# Changes to an antibody Fv against a Clostridia glutaredoxin

Target, glutaredoxin from Clostridia: MVEITVFGSGDSRGHEGCNCGCGHAHSMREAAEVLKKALLEKFGDQVSFRYVDVFSEDIMDFPDVMKVMNQYRLPLTVLNGEPRFHGGLSFDKISAAVAELLGVV

Starting Fv, numbered sequentially along each chain (H: heavy, L: light; target residues take no prefix): VH: QITLKESGPTLVKPTQTLTLTCTFSGFSLSTSRVLVSWIRQPPGKALEWLASILSSDMKVNNPSLKSRLTVTKDTSKNQVVLTMTNMDPVDTATYYCARFDPGASSGEDPNIWGQGTLVTVSS VL: DIQMTQSPSSLSTSVGDRVTITCRASQDIDDSLAWYQQKPGKAPKLLIYAADNLASGVASRFSGSGSGTDFTFTISSLQPEDVATYFCQQLYDLRLTFGQGTKLEIK

The two are predicted to dock like this:
Amino acid sequence: MVEITVFGSGDSRGHEGCNCGCGHAHSMREAAEVLKKALLEKFGDQVSFRYVDVFSEDIMDFPDVMKVMNQYRLPLTVLNGEPRFHGGLSFDKISAAVAELLGVV
Amino acid sequence: QITLKESGPTLVKPTQTLTLTCTFSGFSLSTSRVLVSWIRQPPGKALEWLASILSSDMKVNNPSLKSRLTVTKDTSKNQVVLTMTNMDPVDTATYYCARFDPGASSGEDPNIWGQGTLVTVSS
Amino acid sequence: DIQMTQSPSSLSTSVGDRVTITCRASQDIDDSLAWYQQKPGKAPKLLIYAADNLASGVASRFSGSGSGTDFTFTISSLQPEDVATYFCQQLYDLRLTFGQGTKLEIK
């Protein structure tokens, strides 16, 4: 099982990592929910997905990320505790990395 | 005048464990936000990234070498240490430590390399 | 992982000529790309960061451009001291990867 954790801010700052033509502003949280649904559809029980707002109390579960979150462009994607991507959310990049960790690619 | 310097053995026998130390001068690991990476370059070949440690001790490893690598940080000595087990002649390379700023933060040179150290693994 | 494909692998040209080297990323890396110069027996020297920003103390004849997957490095007028190997590096994925390098020589 691959643990996917995405760290971001919950505010509405436009489209990040989501190619949506709907005309609505997407927060990082909303973009992460779209991503979560797509990843769960593709990988099922082989993945877990958690979005963590860096300004919420949930960040207290991740002291190592708290120390570095201002060094990287949010959103920051962490796979099995390993920091991987920063500055955007991409289904294709995250899906490829997950498949590699599961041994299907 | 920030500098990084690699130190450790230059000759290692097959199967032995290599330990390399990167020592920072001109700034402090305890107070600076850095990504520290180890990279190697076999003679005449391309650069290969080995592992990185973040300022928070989070780590990223090259998956093909993950079982052989350990990276640790000693802020009291201003050092980052690479350990690589089960050395083989194909691991002969110049080993570099480097400091990177992937977030493109302010004003300082964002990517600084040490001078490198050649490690020869004798057959 | 994100592969960086660099071209050409080697280049021989004359002093004063314009030099162009390209890198292609296998995936979109936004502008998270650096260019380095490496001379024999020396550590890489940063020339360009974030695709198009000149590093401190680097001559203005060096430049970079591009975003996404296609990136270009240019020397506007080749000087004798520019004989070196040049390579790119992506920093979007924290599993850092490098181009294979371009060996630049003078005819």

Every structure and outcome below was predicted computationally, and none was confirmed by experiment.

## Candidate 1: H:M58->F

The H:M58->F change was predicted to hurt binding, so the starting design remained the reference. In CDR-H2, H:M58 lay between helix residues D64 and V65 and strand residues V78 and P83. The phenylalanine variant could not be placed reliably on the target. A flexible methionine may fit this largely nonpolar space better than a rigid ring.

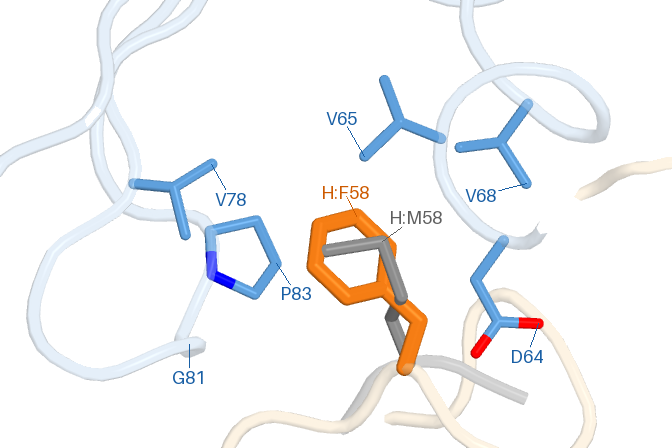
H:M58->F, with the old side chain in gray, the new one in orange, and target residues including D64, V65, V78 and P83 in blue. Dashes in these pictures mark polar contacts in a single prediction; the text counts only contacts that most of the models share.

## Candidate 2: L:L91->Y

Predicted affinity for L:L91->Y: severely compromised. In the reference, this CDR-L3 leucine hydrogen-bonded to H86 through its backbone. Tyrosine could in principle do the same, but the candidate gave no dependable complex and was dropped. The bulkier side chain may have disturbed the loop that presented that backbone.

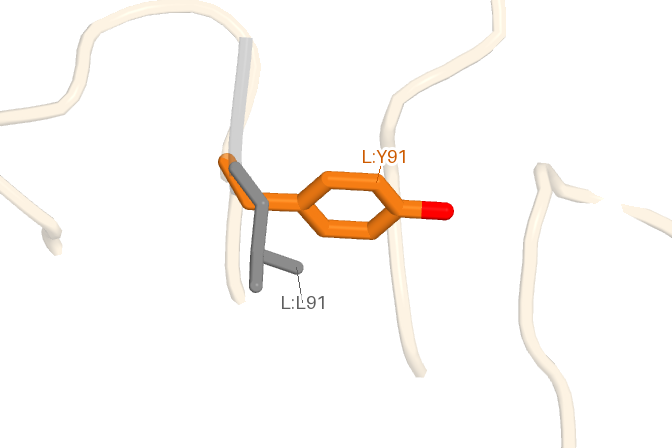
L:L91->Y, with no target residue near enough to be drawn.

## Candidate 3: H:S56->K and L:D31->Y

H:S56->K with L:D31->Y — predicted call: far worse. H:S56 in CDR-H2 had hydrogen-bonded to the D64 backbone and rested against D64 and K67, while L:D31 in CDR-L1 had formed a salt bridge with R73. The new arrangement was uncertain. Either a positive charge beside K67 or the loss of an acid beside R73 could have been costly, and neither change was kept.

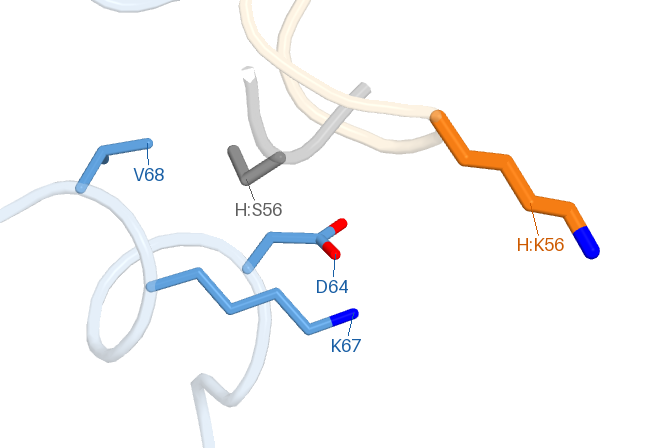
H:S56->K laid onto the reference pose, beside target D64, K67 and V68.

## Candidate 4: H:G103->N

When it came to H:G103->N, predicted binding stayed about where it was. The CDR-H3 glycine had only grazed Q71, R73 and H86, whereas asparagine made a hydrogen bond to R73. The cost of burying a polar group or replacing a flexible glycine may have offset that bond. The reference did not change.

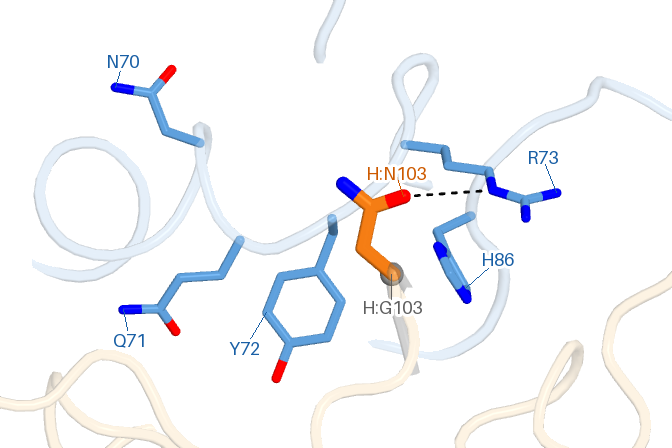
H:G103->N near target Q71, Y72, R73 and H86.

## Candidate 5: H:L35->I

The H:L35->I change hurt predicted binding badly and was discarded. H:L35 in CDR-H1 had made only marginal contact with Y72, and the isoleucine variant yielded no trustworthy structure of the complex. So faint a contact did not explain the loss. Branching next to the backbone may have upset packing within the antibody.

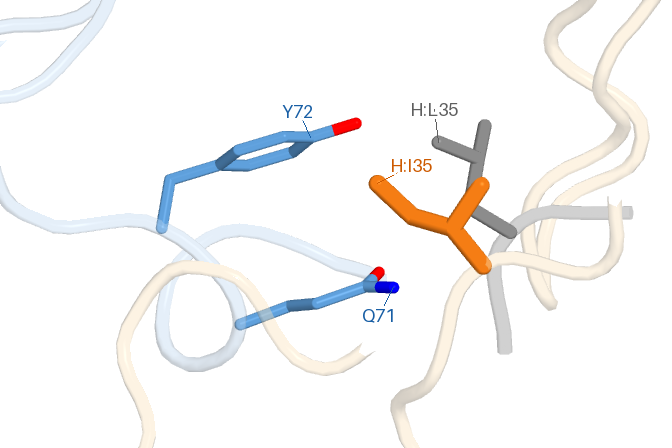
H:L35->I near target Q71 and Y72.

## Candidate 6: H:G103->D

Predicted affinity for H:G103->D: compromised. The glycine sat at the fringe of Q71, R73 and H86, where an aspartate might have paired with the arginine, but no reliable binding mode emerged. Since the similarly sized asparagine had been tolerated, the charge was a likelier cause than the bulk. Glycine was retained.

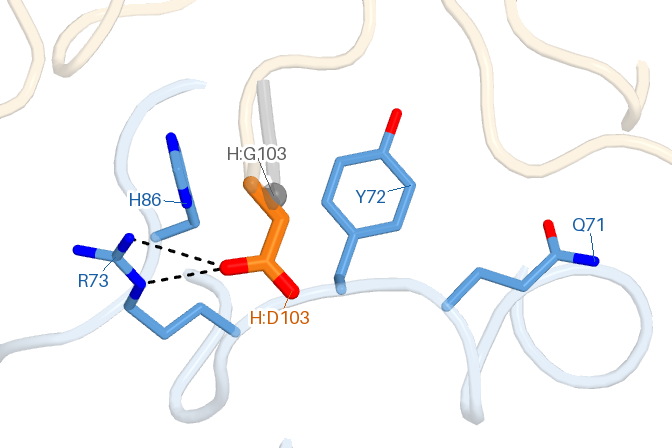
H:G103->D near target Q71, Y72, R73 and H86.

## Candidate 7: H:M58->I

H:M58->I — predicted call: far worse. Methionine had reached D64, V65, V78 and P83, while the isoleucine complex was too uncertain to interpret. Together with the phenylalanine result, this suggested that the site needed a long, unbranched side chain and that hydrophobicity alone was not enough. The starting design was still the reference.

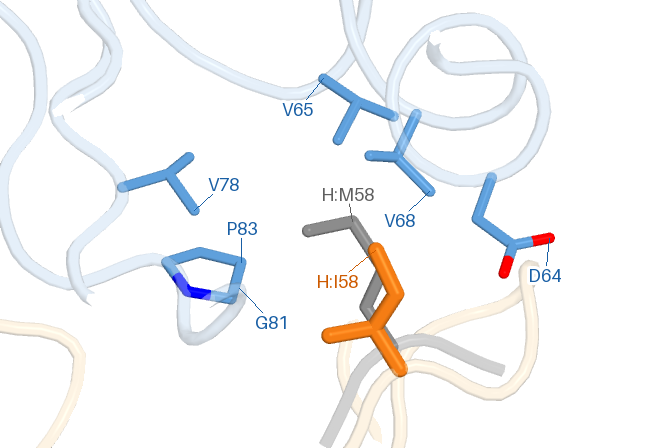
H:M58->I among target D64, V65, V68, V78 and P83.

## Candidate 8: H:S56->M

With H:S56->M, predicted binding to the target got better, and the candidate became the reference. Serine's hydrogen bond to the D64 backbone and its packing against D64 and K67 disappeared, and methionine found no lasting partner. Instead, neighboring H:S55 settled against D64 and hydrogen-bonded to it.

The gain may have come from this rearrangement of CDR-H2. The contacts did not fully account for it, because H:L54 also lost P83 and H:D57 came close to the like-charged D64.

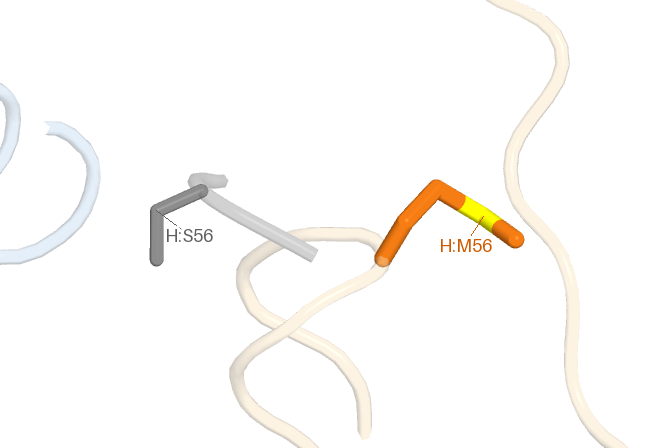
H:S56->M, with the old binder laid onto the new pose and no target residue close enough to draw.

## Candidate 9: L:A50->W and L:Y92->V

The L:A50->W and L:Y92->V changes together were predicted to hurt binding greatly, and both were dropped. L:A50 in CDR-L2 had just brushed R73. L:Y92 in CDR-L3 had lain against F85, H86 and K93 and hydrogen-bonded to the G88 backbone. The candidate had no well-defined position on the target. Valine probably could not replace the tyrosine's ring and hydroxyl, and tryptophan may have crowded R73, but the effects were not separated.

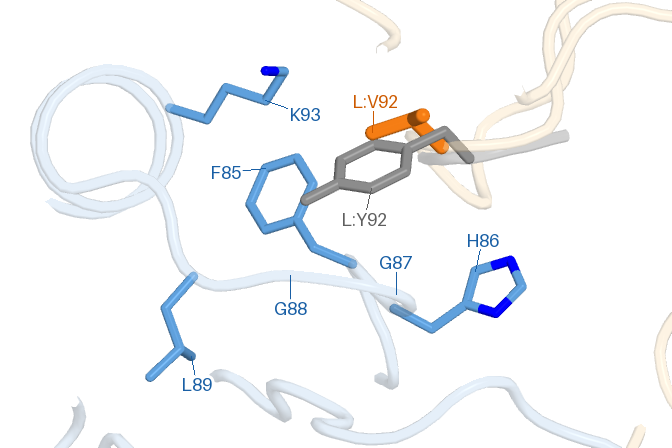
L:Y92->V near target F85, H86, G88 and K93.

## Candidate 10: H:L35->M

Predicted affinity for H:L35->M: improved. Like leucine, methionine only skimmed Y72, and the differences lay in CDR-H2. H:L54 regained P83, and H:D57 packed against D64 and bonded to it through its own backbone, while H:S55 lost its hydrogen bond to D64.

Given the isoleucine result, side-chain shape at H:35 appeared to act indirectly, perhaps by supporting the adjacent loop. The new reference carried H:M35 and H:M56.

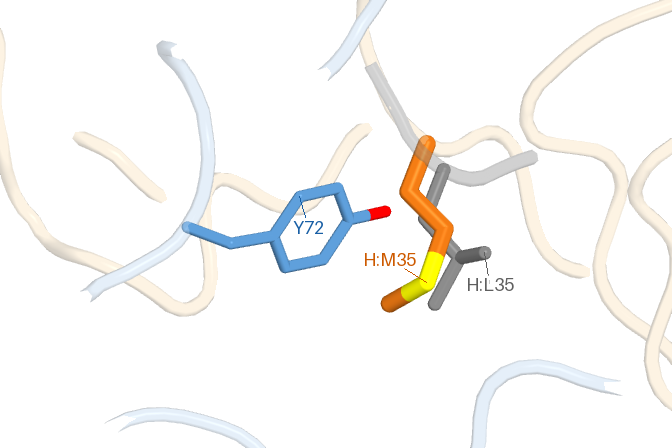
H:L35->M beside target Y72.

## Candidate 11: H:S55->Y and H:M56->S

H:S55->Y with H:M56->S — predicted call: far better. Where H:S55 had touched D64, tyrosine lay against K67 and V68 on the helix. H:M56 had hardly reached D64, whereas the restored serine again bonded to its backbone and packed against D64 and K67. Elsewhere, H:L54 gained V68, H:M58 gained V78, and the H:N61 backbone bonded to E82. H:D57 left D64, giving up its contacts but also the like-charge pairing.

The ring plausibly covered nonpolar surface on the helix while serine held the loop close, though neither change could be credited alone. This candidate became the reference, with H:M35, H:Y55 and H:S56.

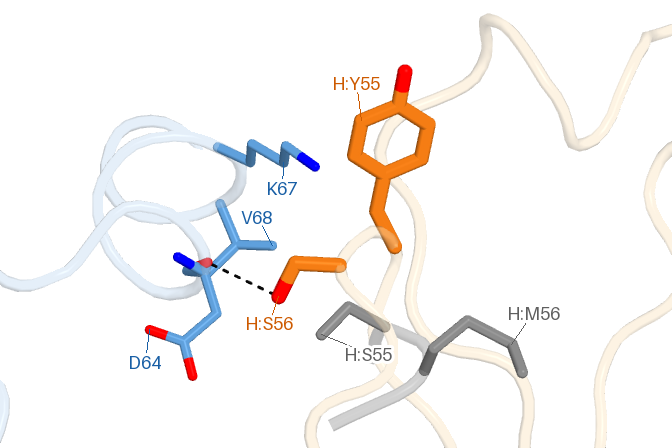
H:S55->Y and H:M56->S near target D64, K67 and V68, with the old binder laid onto the new pose.

## Candidate 12: L:R95->L

When it came to L:R95->L, predicted binding got much worse. The CDR-L3 arginine had formed salt bridges with E82 and E100 and packed against R84 despite their shared charge. Leucine held no consistent contact, and the antibody shifted on the target. H:V60 and H:N61 lost E82, and L:Y92 lost its backbone bond with H86. The salt bridges seemed to outweigh any repulsion from R84 and to help position both chains, and arginine stayed.

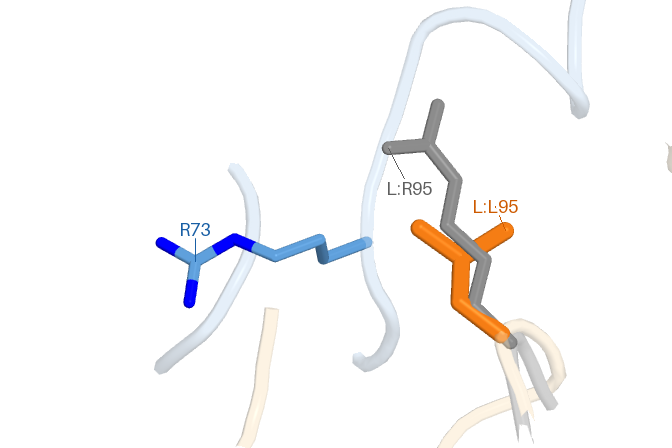
L:R95->L with target R73, the old binder laid onto the new pose.

## Candidate 13: H:D101->Y

The H:D101->Y change was predicted to hurt binding and was not kept. The CDR-H3 aspartate had scarcely met Q71, while tyrosine packed against it. L:Y92 also gained packing with H86, but the H:N61 backbone bond to E82 was lost. The added contact may have come at the price of a poorer fit along the target's strand.

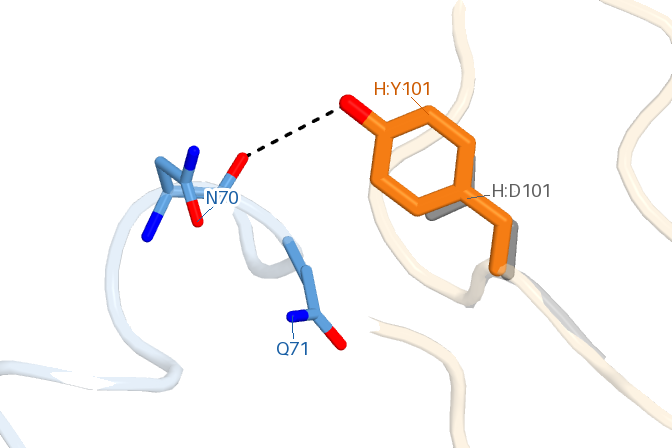
H:D101->Y near target N70 and Q71.

## Candidate 14: H:S56->A

Predicted affinity for H:S56->A: severely compromised. Alanine still touched D64 and K67 but lacked the hydroxyl that bonded to the D64 backbone. H:M58 also lost V78, and H:N61 lost its bond to E82. Methionine had earlier improved the prediction without that hydroxyl, so serine's importance probably depended on the loop arrangement, here with H:Y55 beside it. The reference kept serine.

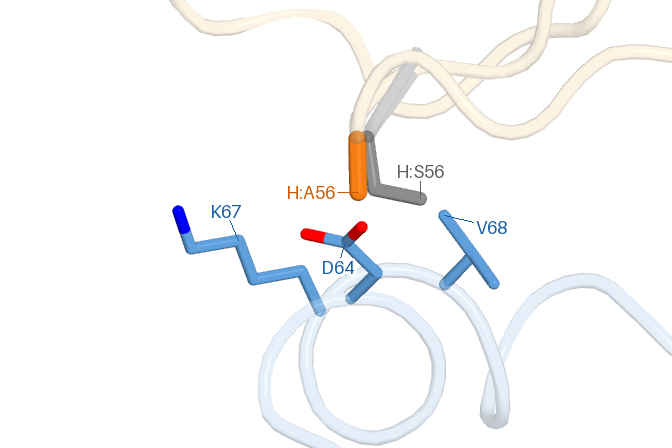
H:S56->A beside target D64, K67 and V68.

## Candidate 15: H:S56->Q and L:L94->F

H:S56->Q with L:L94->F — predicted call: far worse. H:S56 had bonded to the D64 backbone, while L:L94 in CDR-L3 had nestled against Y72, P83 and R84 and shared a backbone hydrogen bond with R84. No convincing complex was obtained. Both changes added bulk at close contacts, so either could have spoiled the fit, and neither was carried forward.

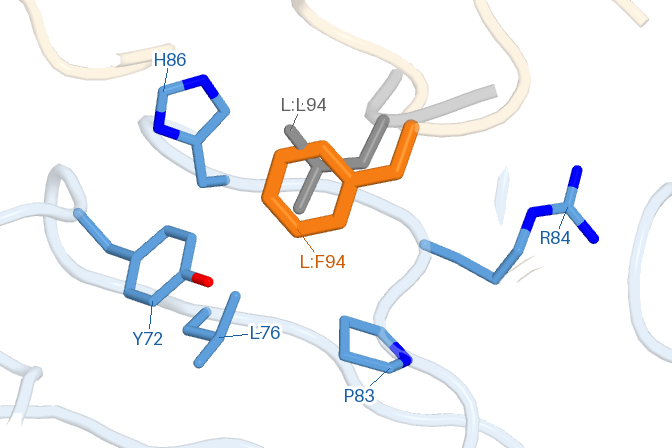
L:L94->F among target Y72, L76, P83, R84 and H86.

## The design with H:L35->M and H:S55->Y

Candidate 11 was the best overall and was predicted to bind far better than the start. Because H:56 had returned to serine, its only net changes were H:L35->M and H:S55->Y.

Final Fv: VH: QITLKESGPTLVKPTQTLTLTCTFSGFSLSTSRVMVSWIRQPPGKALEWLASILYSDMKVNNPSLKSRLTVTKDTSKNQVVLTMTNMDPVDTATYYCARFDPGASSGEDPNIWGQGTLVTVSS VL: DIQMTQSPSSLSTSVGDRVTITCRASQDIDDSLAWYQQKPGKAPKLLIYAADNLASGVASRFSGSGSGTDFTFTISSLQPEDVATYFCQQLYDLRLTFGQGTKLEIK

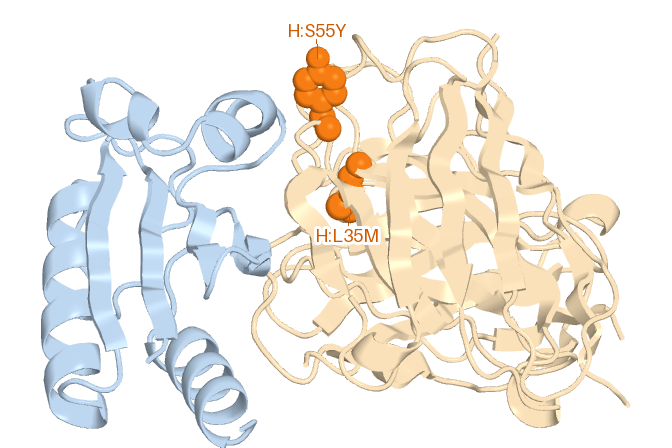
The whole final complex, with the target in pale blue, the binder in pale orange, and the side chains that differ from the start as orange spheres.

## What the target wants from a binder

On the heavy chain, the predictions favored a CDR-H2 fitted between the target's helix and strands. That meant an aromatic H:Y55 against K67 and V68, paired with a small H:S56 bonding to the D64 backbone, and a flexible, nonpolar H:M58 reaching V65, V78 and P83. H:L54, H:V60 and the H:N61 backbone completed this surface but were never varied. At H:35, methionine was preferred to leucine, and isoleucine fared worst.

On the light chain, they favored a positive L:R95 bridging E82 and E100, and leucine over tyrosine at L:91. The best design also kept an aromatic L:Y92 near F85 and K93, an aliphatic L:L94 near Y72 and P83, and an acidic L:D31 facing R73, although these were changed only alongside other positions. The acidic L:D93, paired with R84, went untested.

The predictions argued against a ring or early branching at H:58, aspartate at H:103, tyrosine at H:101, a nonpolar replacement for L:R95, and removing the H:S56 hydroxyl once H:Y55 was present. New side-chain contacts from CDR-H3 brought no benefit, while the gains accompanied changes in how CDR-H2 sat on the target.